Reading the interface between a nanobody and a Lar family protein

The starting design is a nanobody (VHH) that sits against a loop-rich face of its target, a Lar family restriction alleviation protein from Eubacteriales. All structures and binding changes here are computational predictions, not observations.

Target sequence: MSVKIPTICPYCGGKVIFTDSAVLYGGKSYGDIYLCTNCNASVGVHNGTRRPLGTLANSVLKLKRQEVHRVFDGWWKAQKLGHGEAYRWLAGQMKLPVHRTHIGQFDMVQCEQTIQAVYAAQTEKEAA

Starting design: EVQLVESGGGLVQAGGSLRLSCVASGIDVSFEILAWYRQPPGNERDWVATIDGGSTYYADSVKGRFTVSRDNAKNTLYLQMNSLEPEDTATYYCWDYYEDIWGQGTLVTVSS

This is the structural model for those sequences.
């Protein structure tokens, strides 16, 4: 499920613009972003498009989402699950509809819950 | 169909309290980023408060006086407004970030 193009920041009400990420990274570009001009929350876009990858996030949340991806992706690939199978499992753990189970849309609490669910699954498998 | 319906507005004296409600249909409020905005007479719509997961965010002008919350069982967003001032007079709207959908608004008038 794609997130609509943001025009208003949900966290501070500031104006959201489409711009080069160089403005956040000291002149070094990592592609285009949607950026809140008041609080600097941002989100990247799908390669070659203007479609947002997820919801706006501050730098702390962006790093946390990256950590979640590393932990979750590492786990389900090691389990030899398919991508869809992995996200259906995650939806069950999070008690979310599958179409709302997108790490790019998770807040800090959901990110931590995902990490804990993966660790719990790893511990259970090792004990068996 | 996604709909948001505000209620609870009315006339209140300065120093008073009101609780606004926003009943949602077509979405589950527990999975949404939801916000309150207000439009004072003759002015533009201003952000008031947001709830996202377990986190809440407030405009400086209302911090400490207003509380945003939700009741997932009733699929309802609330705004508790305390210590109301005449400057809080506005039409209050609820907004869903994901669907970019607004309610029709509820009028709050704070008299001195």

Numbering is sequential along each chain, not by antibody convention, and residues are the nanobody's unless marked as the target's. I33 in CDR1, T50 in CDR2, and W95 and Y97 in CDR3 gather around target P10. Y57 rests on target Y11, while framework Y37 and W47 cover target I8 and target Y11 to G13. Elsewhere, E32 and E99 form salt bridges with target R100. This design is the first running best.

What happens with F31V in CDR1 and E99T in CDR3?

Prediction: Computed binding goes down. F31 lies against target L96 and P97, which the smaller valine may struggle to reach, and threonine lacks the charge that pairs E99 with target R100. The variant cannot be placed reliably, so both explanations are inferences.

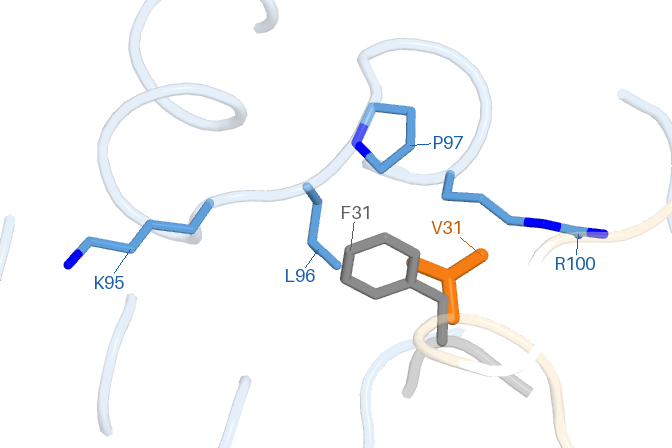
F31V near target L96, P97 and R100, with the old side chain gray, the new one orange and target residues blue. These views use one predicted model apiece and draw its polar contacts as dashes; the text counts only contacts that most of the models share.

How about F31R with E32D?

Prediction: The predicted effect is neutral, and the starting design stays. Arginine puts a charge where a ring meets target L96 and P97, and aspartate shortens the acid facing target R100. The resulting pose is uncertain, so contacts do not explain the tolerance.

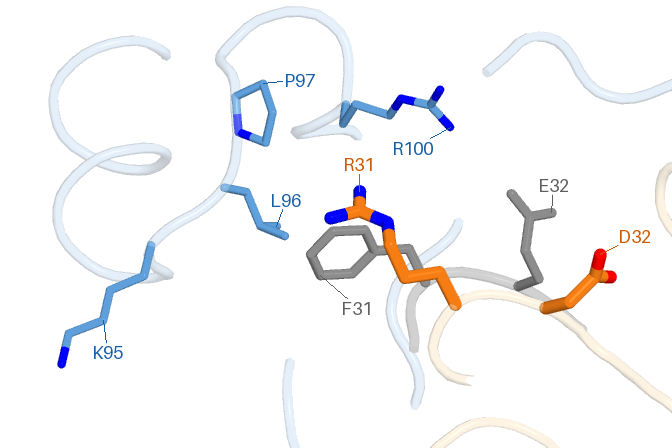
F31R and E32D beside target L96, P97 and R100.

What do E32D, D52Y and Y98I do together?

Prediction: Computed binding goes up, and all three mutations enter the running best. In CDR2, D52 hydrogen-bonds to target Y11 but sits near another acid, target D107. Y52 removes that like-charge pairing, lies against target Y11, L61 and D107, and hydrogen-bonds to target R65 and the backbone of target F106.

These gains plausibly outweigh the losses, though no mutation is tested alone. D32 lacks the salt bridge to target R100, and I98 only grazes target K4 and T55, giving up the broader packing of Y98 and its hydrogen bond to target Q105.

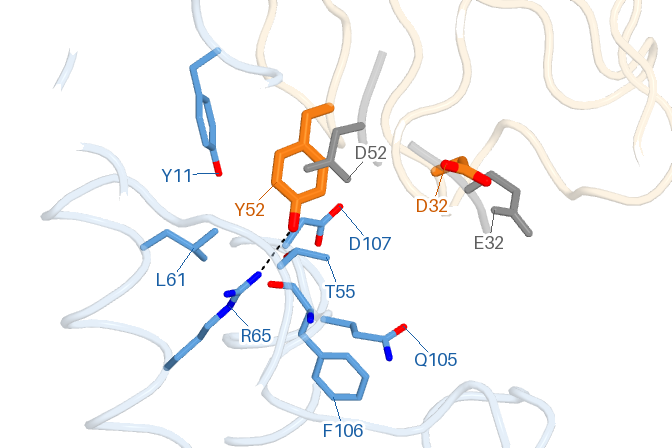
D52Y and E32D, shown with target Y11, R65, F106 and D107.

Where do Y97V and E99D lead?

Prediction: The predicted effect is strongly negative. Y97 spans target P6, P10 and T55 and now hydrogen-bonds to the backbone of target L56, while the E99 backbone bonds to target K4. No dependable pose emerges, but valine seems too short to replace the ring and has no hydroxyl.

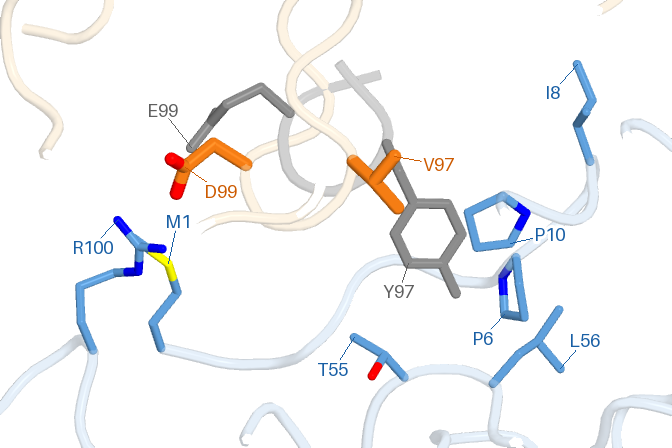
Y97V and E99D with target M1, P6, P10, T55 and L56.

What follows from F31L and I98M?

Prediction: The predicted effect is positive, making this variant the running best. Where F31 touches target L96, L31 leans on target R100 and hydrogen-bonds to it through the backbone. M98 turns the glancing contacts of I98 into packing with target M1 and T55, perhaps because an unbranched, flexible chain reaches farther. Either mutation could be responsible.

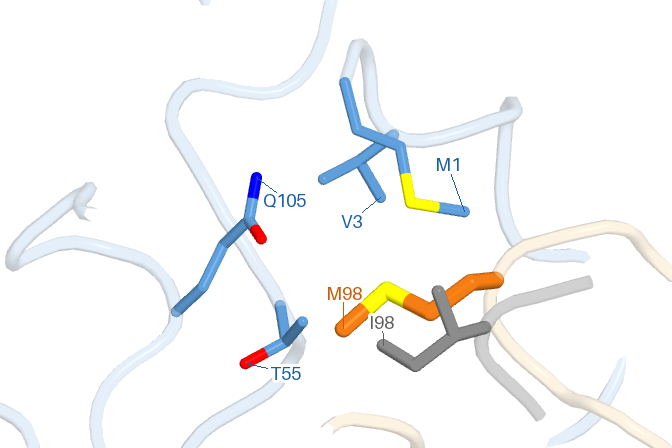
I98M among target M1, V3, T55 and Q105.

How does the design respond to L31F with Y97K?

Prediction: Computed binding goes down sharply, and the pose is unresolved. Restoring phenylalanine may cost the contacts with target R100. Lysine offers a charged, flexible chain where Y97 lays a flat ring against target P6 and P10, probably a poor trade because prolines pack well on aromatic faces.

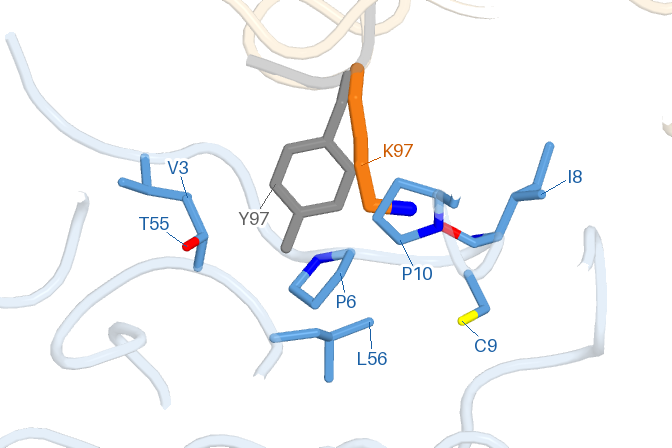
Y97K laid onto the earlier design's pose, near target P6, P10, T55 and L56.

What if CDR1 takes L31V and D32F?

Prediction: There is a large negative predicted effect. In the running best, D32 does form a salt bridge with target R100. F32 touches target M1 and R100 but cannot pair with the charge, and V31 loses the backbone hydrogen bond, only brushing target L96, R100 and Q110. A looser hold on the arginine is a likely cause, though Y52 also slips off target Y11.

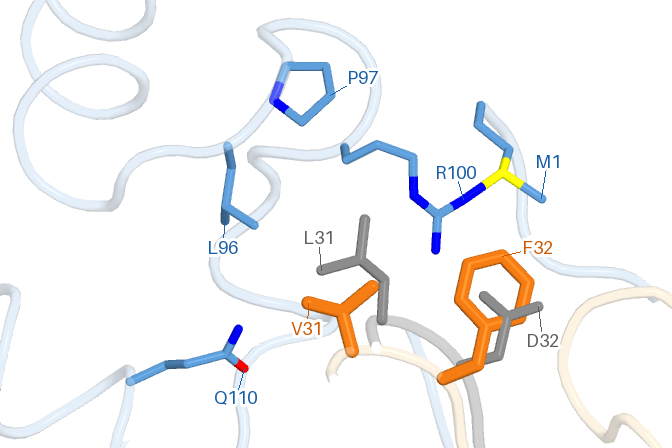
L31V and D32F with target M1, L96, R100 and Q110.

What comes of G54K and Y97R?

Prediction: Computed binding goes far down, with no trustworthy placement. The G54 backbone hydrogen-bonds to target D107, and although lysine could complement that acid, it may disturb a turn that glycine permits. Arginine, meanwhile, brings charge to the largely nonpolar patch around target P6 and P10.

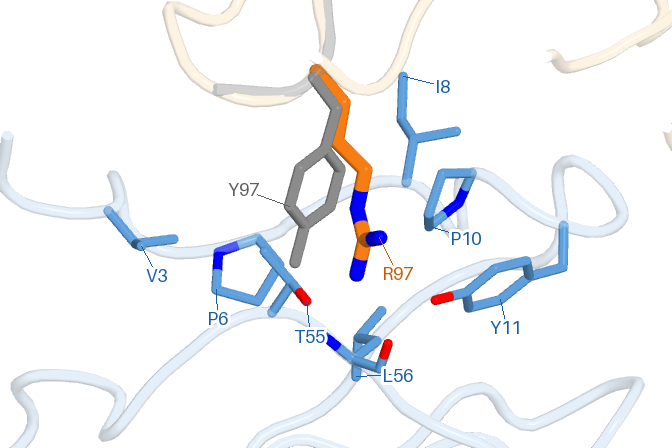
Y97R overlaid on the earlier design's pose, beside target P6, P10, T55 and L56.

And G53P combined with W95F?

Prediction: The predicted effect is heavily negative. G53 makes only slight contact with target D107, but proline would restrict the CDR2 backbone. Phenylalanine offers less surface than W95 to target I8 and P10. Without a reliable pose, either remains a possible cause.

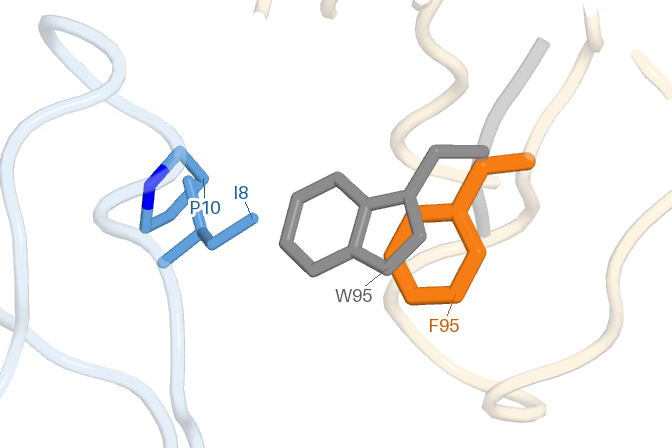
W95F next to target I8 and P10.

What is the result of Y52D and Y97F?

Prediction: Computed binding goes down steeply. By now Y52 hydrogen-bonds to target T55 and R65 and the backbones of target Q105 and F106, and aspartate would replace its ring with an acid beside target D107. F97 keeps a ring but lacks the hydroxyl that presumably bonds to target L56. The pose is uncertain, and the two costs cannot be separated.

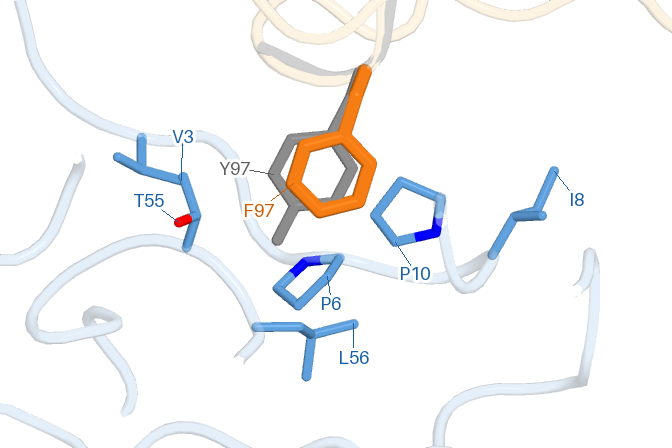
Y97F placed on the earlier design's pose, with target P6, P10, T55 and L56.

How do I33W and Y97M fare?

Prediction: The effect on computed binding is strongly negative, and no clear pose is found. I33 and Y97 both touch target P10 and T55. Tryptophan may crowd this shared space, while methionine supplies neither the ring nor the hydroxyl of tyrosine.

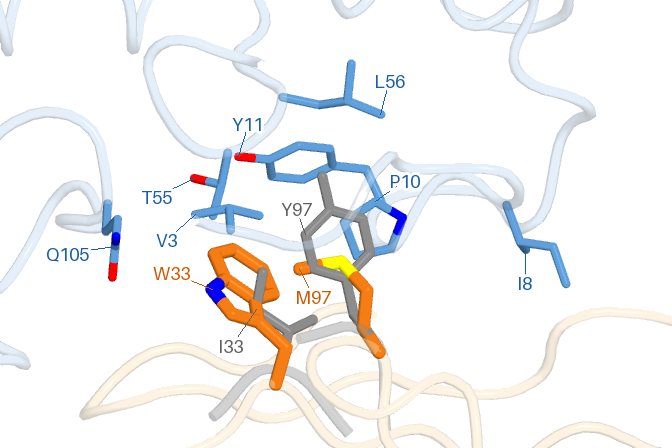
Y97M and I33W around target P10, Y11, T55 and L56.

What about T50I alongside Y97R?

Prediction: Computed binding again goes down by a wide margin. T50 touches target P10 and hydrogen-bonds to its backbone, a bond an isoleucine side chain cannot make, and arginine removes the ring from that same proline. The variant has no dependable pose, but both mutations plausibly disturb this site.

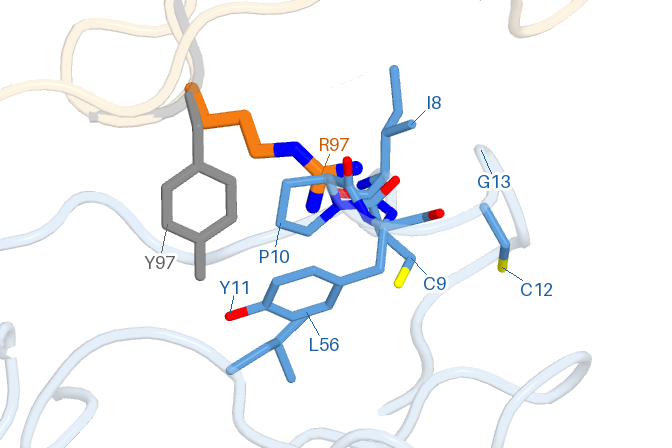
Y97R set onto the earlier design's pose, near target I8, P10, Y11 and L56.

What happens when CDR2 takes Y52T and Y57V?

Prediction: The predicted effect is negative. Both tyrosines rest on target Y11, and their smaller replacements hardly reach it. T52 also loses the hydrogen bonds of Y52, and a new bond from the G53 backbone to target D107 apparently does not compensate.

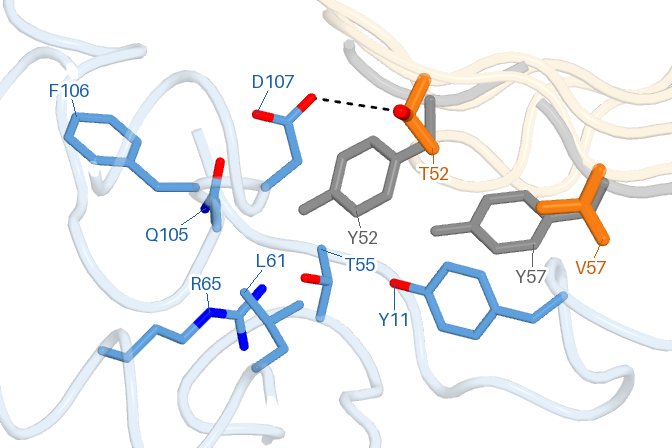
Y52T and Y57V with target Y11, R65, F106 and D107.

What do D28N and Y52F bring?

Prediction: Computed binding goes up, and both mutations join the running best. F52 keeps the packing on target Y11 and D107 while giving up the hydrogen bonds of Y52, suggesting that the ring matters more than the hydroxyl. Position 28 in CDR1 makes no lasting contact before or after. The contacts do not explain the gain, which could come from either mutation.

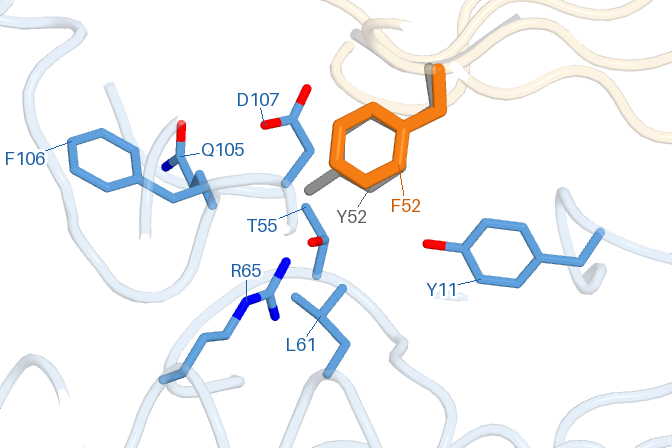
Y52F among target Y11, R65, F106 and D107.

How do N28I, T50A and E99D play out?

Prediction: Computed binding is essentially unchanged, so the running best stays. I28 gains contact with target P97, A50 loses the hydrogen bond and most of the packing with target P10, and D99 only skims target M1, where E99 rests. Gains elsewhere, including a hydrogen bond from W47 to the backbone of target P10, may offset the losses.

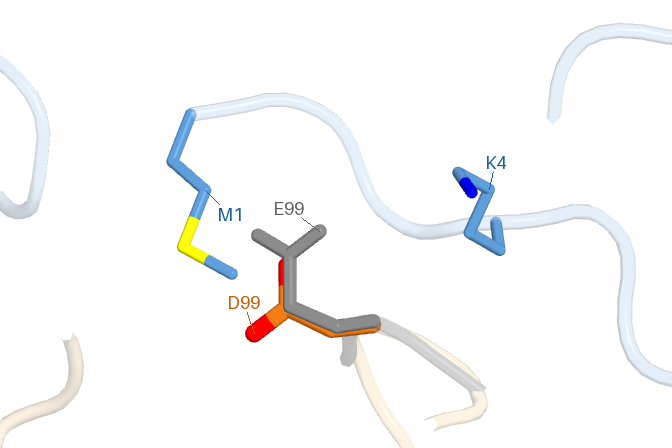
E99D beside target M1 and K4.

What is the effect of I33V with Y57E?

Prediction: Computed binding goes down a long way. V33 still meets target P10 but no longer target T55, and E57 scarcely reaches target Y11. New contacts, from T50 to target Y11 and between the backbones of M98 and target K4, seem unable to make up for the lost packing.

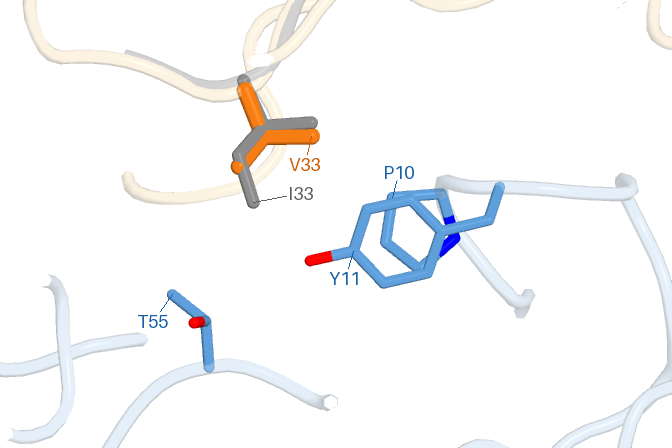
I33V near target P10, Y11 and T55.

The best design overall carries D28N, F31L, E32D, D52F and Y98M. Its predicted binding is far better than that of the start, and its interface is modelled with confidence.

Final design: EVQLVESGGGLVQAGGSLRLSCVASGINVSLDILAWYRQPPGNERDWVATIFGGSTYYADSVKGRFTVSRDNAKNTLYLQMNSLEPEDTATYYCWDYMEDIWGQGTLVTVSS

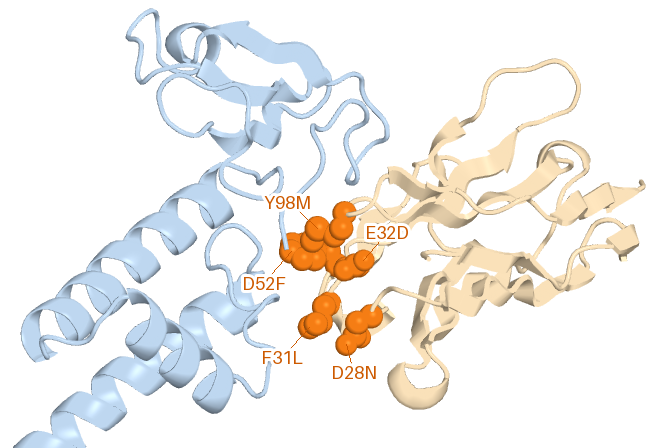
The whole final complex, with the target pale blue, the nanobody pale orange and side chains that differ from the start as orange spheres.

The predictions favor a snug, largely aromatic enclosure of target P10 and Y11. I33, W95 and Y97 surround the proline, W47, F52 and Y57 meet the tyrosine, and Y37 covers target I8. Position 52 does best with an uncharged ring beside target D107. Around this core, the predictions favor leucine at 31 and an acid at 32 facing target R100, with methionine at 98 against target T55. Positions 28, 50 and 99 appear to allow some change.

The clearest thing to avoid is replacing Y97: every variant that does so has far lower computed binding, although each also carries another mutation. With the same caution, the predictions disfavor valine at 31, losing the acid at 32, resizing I33, replacing G53 or G54, and shrinking the aromatic side chains at 57 and 95 or removing the ring at 52.